Mutating an antibody Fv against a CHC2 zinc finger protein

The target is a CHC2 zinc finger domain-containing protein from Bacteroidaceae: MNIETAKQINLADYLHSLGYSPVKQQGINLWYKSPLREETEASFKVNTERNQWYDFGLGKGGGIIELAAHLYATDHVPYLLERIAEQTPHVHPVSFFYGTHALPISIC

The starting binder is an antibody Fv: VH: EVKLVESGGGLVQPGGSRKLSCAASGFTFSDYFMAWVRQAPGKGPEWVAFILDYGDDAYYADTVTGRFTISRENAKNTLYLEMSSLRSEDTAMYYCARNKDDGYDLNALDYWGQGTSVTVSS VL: DVVMTQTPLSLPVSLGDQASISCRSSQSLDYRFLPADLHWYLQKPGQSPKLLIYKASNRDSGVPDRFSGSGSGTDFTLKISRVEAEDLGVYFCSQTAGGSYTFGGGTKLEIK

This is the structural model for those sequences.
């Protein structure tokens, strides 16, 4: 897996593969209890059009590689790409998805 | 050259309203988080609000929550601060500031405007 | 809320002296493998603040190498190896850990 392929992975699908589900949806935004810290109120947002996240409690954000860097506490990109690949073997690049991301859509 | 120019300050009575503007140039405005920071005479800076690069979310200091609204028009390279229910404690120089780096994390404020003064006095 | 405490409040110097300014936070500014979320600014009289150091130790573009930042956790230091007239003014530290900006009260660097 390379950087370009990893960036096409849907963040909400990645989070779901890690066991995280959104608490609520507001338009294009999905809100989560942060996967990066303990909290009781959702302050972690995924913008589904930009495929980017932002954690209001940390002041940190980014794409899938940055999220993995925070989760694994490292900036070693080859390691992160391998972890992402292990956890998303069934997630297709964004170019294969149609419609909304409210439910997983698999198209062959 | 990055340039931030604030306007819209002045004298206002307690309970009044004011809308500040910040004209941005010399960078891709829509790539950056932006902030308003104020400074009362003889005091250190106090953060007021910041807004994400697309303008979809904003965060406010407790001292202004419910009274101030930050917004942006990316097509016009302009940041705004709408202030209502103004108090004497809101008297300060108001600066428009750019978050360093292009849009992921809160970081240092690498460019500041010259500021616009707001005085709340009866 | 994170409280930023700067010492000293006033630092009189002669030109060419080394200067050292301290900033202490009420809680750790460290985050995982990343540099601490601590920044330094200089505000000259009649001017807006200008960024000097970001993320504890990184000089912003165009900042002379006589400025250096260090520290971690709750204790941070800005050093100026040889003070020049253009370095006079008020220095502020700030933090961005925890999703907001908080500033110190300032340290005035002034001529003896």
């Amino acid at each position: 897996m390379n950087i370009e392929t990893a960036k096409q992975i849907n963040l909400a699908d990645y989070l779901h593969s890690l066991g995280y589900s959104p608490v609520k949806q507001q338009g294009i935004n999905l809100w989560y209890k942060s996967p990066l810290r303990e909290e009781t109120e959702a302050s972690f947002k995924v913008n589904t059009e930009r495929n980017q996240w932002y954690d209001f409690g940390l002041g940190k954000g980014g794409g899938i590689i940055e999220l993995a860097a925070h989760l694994y506490a490292t900036d070693h990109v080859p390691y992160l790409l391998e972890r992402i690949a292990e956890q998303t073997p069934h997630v297709h690049p964004v170019s294969f998805f149609y419609g909304t991301h409210a439910l997983p859509i698999s198209i062959c | 050259e990055v340039k931030l120019v604030e306007s819209g300050g002045g004298l206002v009575q307690p309970g009044g309203s004011r809308k500040l503007s910040c004209a941005a140039s010399g960078f891709t405005f829509s790539d950056y988080f932006m902030a308003w920071v104020r400074q009362a005479p003889g005091k250190g800076p106090e953060w007021v609000a910041f807004i994400l690069d697309y303008g979809d979310d904003a965060y406010y200091a407790d001292t202004v929550t419910g009274r101030f609204t930050i917004s942006r028009e990316n097509a016009k390279n302009t940041l705004y601060l709408e202030m209502s229910s103004l108090r004497s404690e809101d008297t300060a120089m108001y600066y428009c500031a750019r978050n360093k780096d292009d849009g992921y994390d809160l970081n240092a404020l690498d460019y500041w405007g010259q500021g616009t003064s707001v005085t709340v006095s009866s | 809320d994170v409280v930023m405490t700067q010492t000293p409040l006033s630092l009189p110097v002669s030109l060419g002296d080394q200067a050292s300014i301290s900033c202490r936070s009420s809680q750790s500014l460290d985050y995982r493998f990343l540099p601490a979320d601590l920044h330094w600014y200089l505000q000259k009289p009649g001017q807006s603040p200008k960024l000097l150091i970001y993320k504890a130790s990184n000089r912003d573009s165009g900042v002379p190498d006589r400025f250096s930042g260090s520290g971690s956790g709750t204790d941070f230091t800005l050093k100026i190896s040889r003070v020049e007239a253009e370095d006079l003014g008020v220095y502020f530290c700030s933090q961005t850990a925890g999703g907001s900006y908080t500033f110190g009260g300032g340290t005035k660097l002034e001529i003896k």

Binder residues are marked HC (heavy chain) or LC (light chain), and each chain is numbered sequentially. All structures and binding changes described here are computational predictions, not experimental observations.

The site centres on target residues Q52 to G62. HC Y104 and HC L106, in CDR-H3, form backbone hydrogen bonds with target G61 and G59, while HC F33, F50 and L52 gather around target Y54. CDR-H2 aspartates pair with target K45 and R50, and CDR-L1 reaches target K60, H70 and A73. Each round mutates the parent, the best design so far.

In round 1, with HC L106R and LC Y101R in place, the binder is predicted to underperform the parent by far. HC R106 gives up the leucine's backbone bond to target G59 and bonds to target Q52, bringing its charge near target R50, which probably repels it. LC R101 only grazes target Y54.

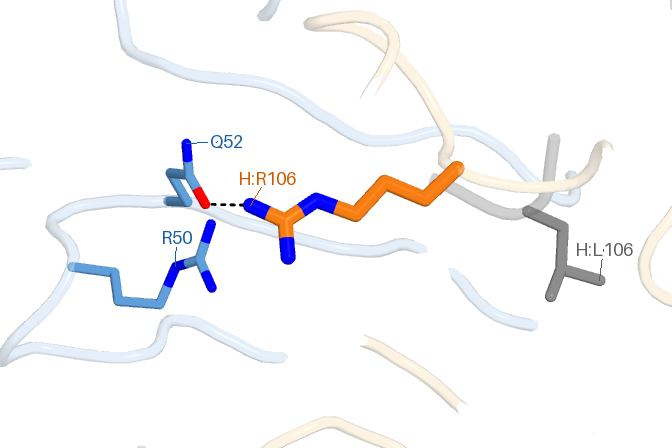
HC L106R near target R50 and Q52, with the old binder overlaid on the new pose (old side chain gray, new orange, target blue). Dashes in these pictures mark polar contacts in a single prediction; some don't hold up in repeat predictions, and the text doesn't count them.

In round 2, HC D105L and LC G98F severely undermine the predicted interaction. In the parent, HC D105 lies against target K60 and bonds to the target G61 backbone, while LC G98 skims target F56 and G57. The variant cannot be placed reliably, so lost polarity and added bulk are only possible causes.

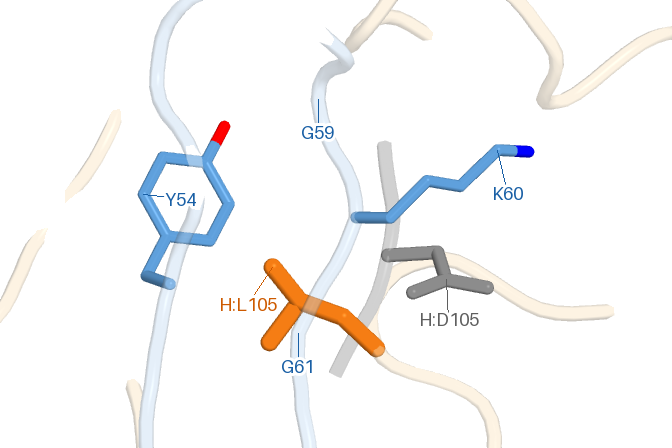
HC D105L with target Y54, G59, K60 and G61.

The predicted binding result for round 3, HC Y54D with LC D37K, is a large loss. The parent rests HC Y54 on target R50 and forms a salt bridge from LC D37 to target K60. No dependable structure emerges, but the lysine would plausibly turn that attraction into repulsion.

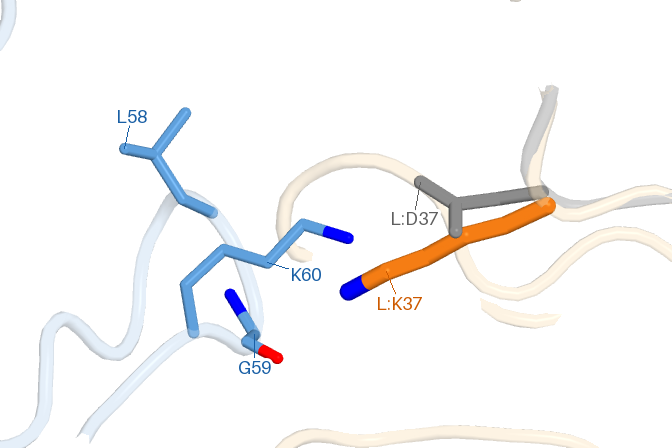
LC D37K, overlaid on the parent's pose, with target L58, G59 and K60.

In round 4, HC Y54F and HC L106W are likely very detrimental to binding. The binding mode becomes uncertain. Tryptophan may be too large where leucine meets target G59, although the hydroxyl removed near target R50 could also matter.

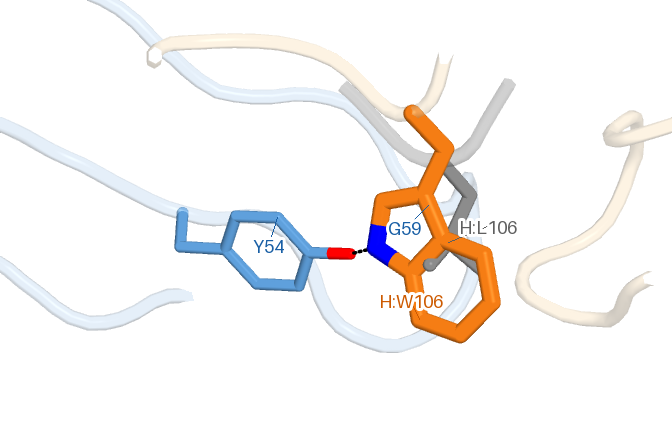
HC L106W with target Y54 and G59.

With LC A97R and LC G98T installed in round 5, the Fv is expected to prove a superior binder, and both are carried forward. In CDR-L3, LC R97 now brushes target G57 and L58, where alanine had no steady contact, and LC T98 keeps the glycine's light touch on target F56 and G57. These faint contacts do not explain the gain.

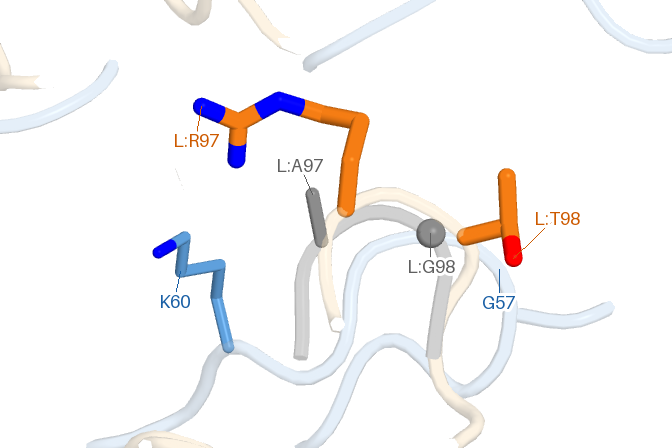
LC A97R and G98T with target G57 and K60.

In round 6, with LC Y31R and LC D37E in place, the modelled binder falls far behind the parent. LC Y31 ordinarily lies against target L58, K60 and H70 and hydrogen-bonds to the histidine. The new geometry is unresolved, but arginine could repel target K60, and the longer glutamate could misalign the salt bridge to it.

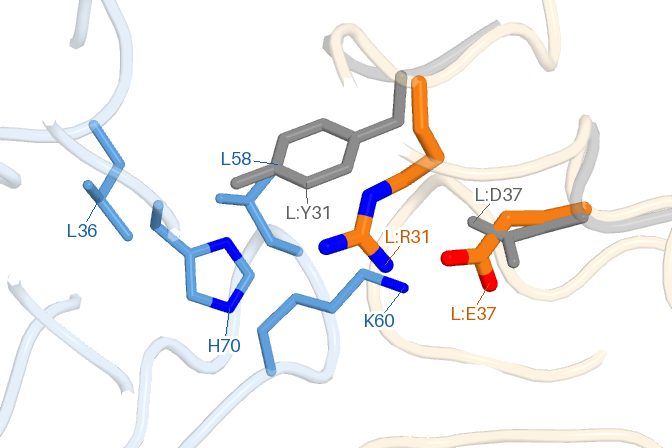
LC Y31R and D37E, overlaid on the parent's pose, with target L36, L58, K60 and H70.

Due to HC Y104F and LC T96V in round 7, the computed interaction is weakened. HC F104 keeps the backbone bond to target G61 and the packing against target G61, G62 and E66, and LC 96 still just reaches target L58. With these contacts preserved, the cause is unclear.

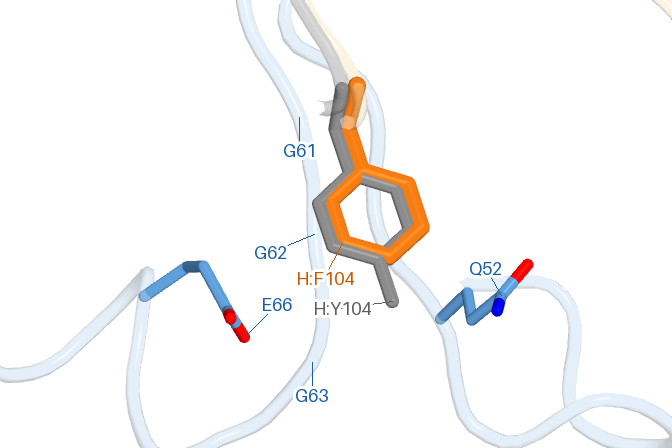
HC Y104F with target Q52, G61, G62, G63 and E66.

The binding prediction for round 8, LC R32I with LC A36S, is a gain, and this variant becomes the parent. LC 32 trades a hydrogen bond to the target L36 backbone for packing against target H70 and A73, a patch that appears to suit a nonpolar side chain. LC 36 has no steady contact before or after, though an indirect contribution remains possible.

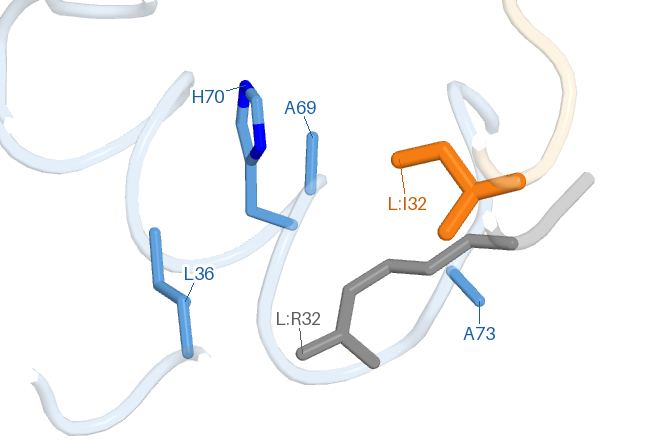
LC R32I with target L36, A69, H70 and A73.

In round 9, HC D101K and HC D105N are predicted to benefit binding, and both are retained. HC N105 lies against target K60 and bonds to the target G61 backbone just as aspartate did, so these contacts evidently need no negative charge. HC 101 makes no lasting contact in either form, leaving the improvement unexplained.

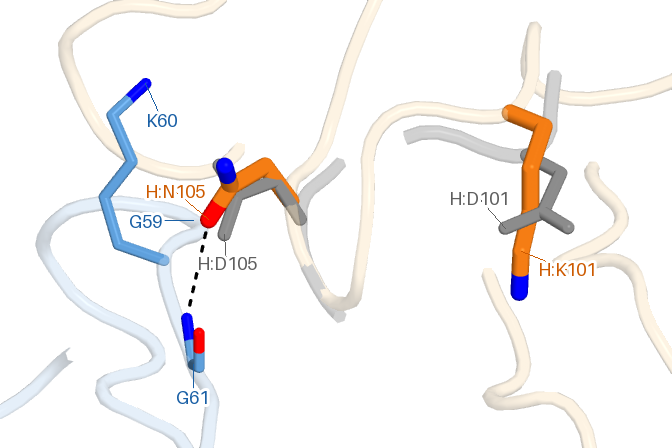
HC D105N and D101K with target G59, K60 and G61.

With HC D57I and LC G99N installed in round 10, the Fv is expected to be a far inferior binder. HC I57 gains contact with target W31 but forfeits the salt bridge to target K45. LC N99 adds hydrogen bonds to target Y54 and the target F56 backbone, while LC Y31 loses its bond to target H70. The new contacts apparently cannot make up for those lost.

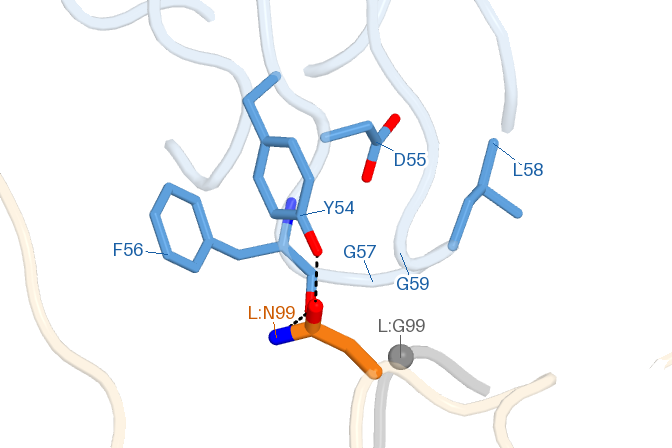
LC G99N with target Y54 through G59.

In round 11, with LC I32R and LC S100T in place, the binder greatly underperforms the parent in prediction. No trustworthy pose results. Restoring arginine probably sacrifices the isoleucine's fit against target H70 and A73, consistent with round 8, although LC 100, previously without steady contact, changes too.

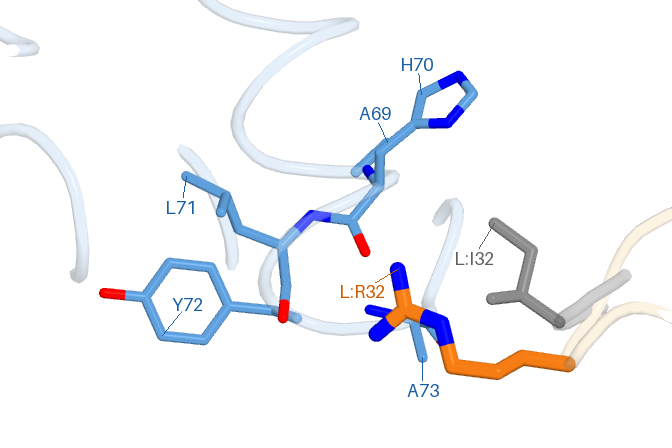
LC I32R, overlaid on the parent's pose, with target A69 through A73.

Due to HC L106I and LC R97K in round 12, the predicted interaction is badly undermined. Both are conservative, yet the complex becomes poorly defined. Branching near the backbone might disturb the HC 106 bond to target G59, or lysine might not replace arginine beside target G57 and L58.

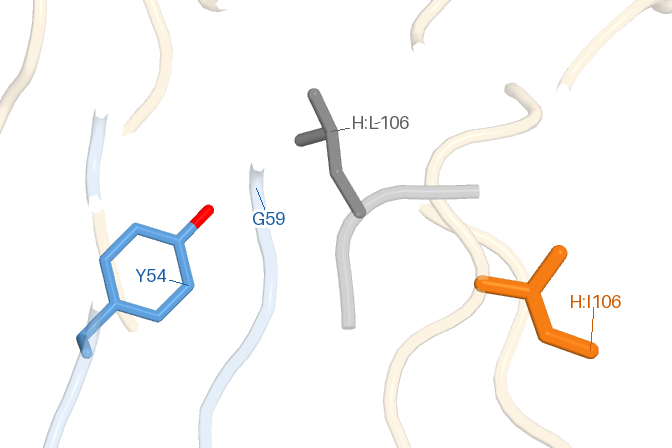
HC L106I, overlaid on the parent's pose, with target Y54 and G59.

The computed binding result for round 13, HC L52I with HC D57F, is a large loss. HC I52 no longer packs against target Y54. HC F57 spreads across target N29, W31, K45 and F56 without the salt bridge, again suggesting that nonpolar contact is a poor substitute for this charge pair.

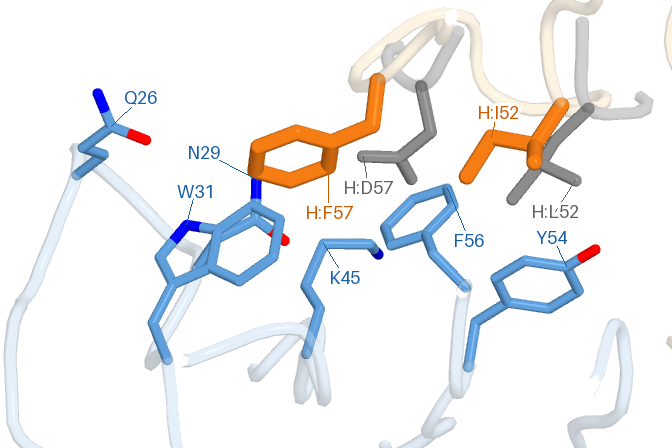
HC D57F and L52I with target N29, W31, K45, Y54 and F56.

In round 14, HC Y54S and LC L34F are likely about neutral for binding, and the parent stays. HC S54 loosens the contact with target R50, while LC F34 keeps target K60 and adds target H70. The effects may cancel, or both may be small.

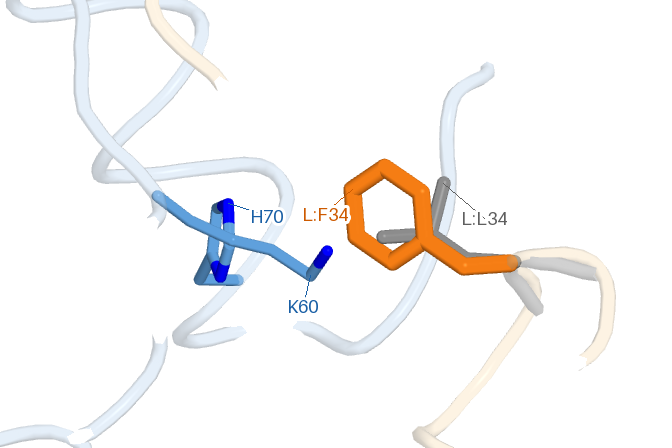
LC L34F with target K60 and H70.

With HC N105A and LC G99Y installed in round 15, the Fv is predicted to be a much poorer binder. Its placement is uncertain, but alanine has no side-chain group to bond with target G61, and tyrosine may crowd target F56 to G59, which LC G99 only skirts.

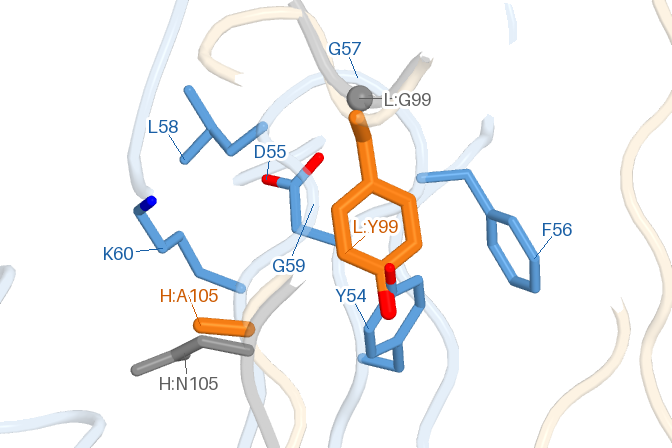
HC N105A and LC G99Y, overlaid on the parent's pose, with target Y54 through K60.

In round 16, with HC L106T and LC I32Q in place, the binder is predicted to trail the parent by a wide margin. Polar side chains replace nonpolar ones that meet target G59 and target H70 and A73, respectively. Poorer packing is plausible, but no reliable structure confirms it.

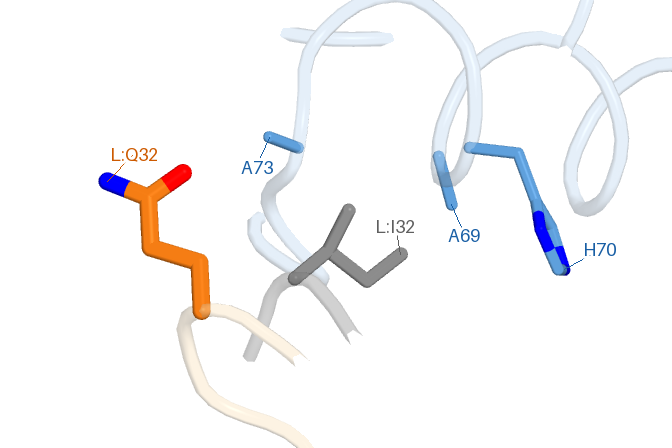
LC I32Q, overlaid on the parent's pose, with target A69, H70 and A73.

The best design is that of round 9, combining HC D101K and D105N with LC R32I, A36S, A97R and G98T. Its interface is confidently modelled, and it is predicted to bind far better than the start: VH: EVKLVESGGGLVQPGGSRKLSCAASGFTFSDYFMAWVRQAPGKGPEWVAFILDYGDDAYYADTVTGRFTISRENAKNTLYLEMSSLRSEDTAMYYCARNKKDGYNLNALDYWGQGTSVTVSS VL: DVVMTQTPLSLPVSLGDQASISCRSSQSLDYIFLPSDLHWYLQKPGQSPKLLIYKASNRDSGVPDRFSGSGSGTDFTLKISRVEAEDLGVYFCSQTRTGSYTFGGGTKLEIK

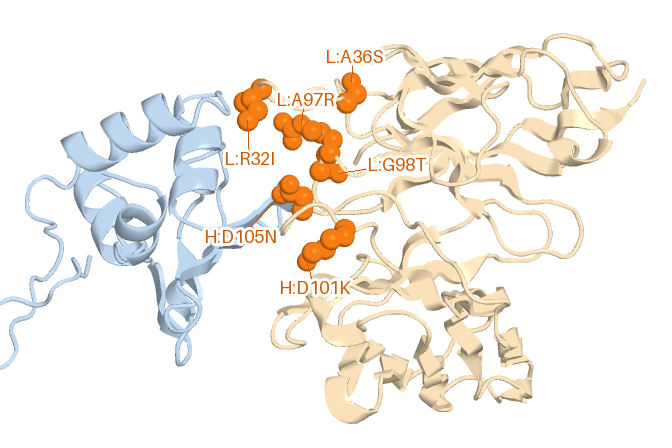
The final complex, with the target pale blue, the binder pale orange and the mutated side chains as orange spheres.

The predictions favor a CDR-H3 that pairs its backbone with target G59 and G61, with tyrosine at HC 104, a small hydrogen-bonding residue at HC 105 and leucine at HC 106. Around it, they favor nonpolar HC F33, F50 and L52 against target Y54, and aspartates at HC 53, HC 56, HC 57 and LC 37 facing target R50, K45 and K60. CDR-L1 does best with LC Y31, I32 and F33 covering the surface around target H70 and A73, and CDR-L3 with LC R97 and T98.

The changes to avoid appear to be replacing HC L106, enlarging LC G99, exchanging salt bridges for nonpolar bulk, and placing positive charge directly against target R50 or K60. Because the mutations come in pairs, each single-position preference remains an inference.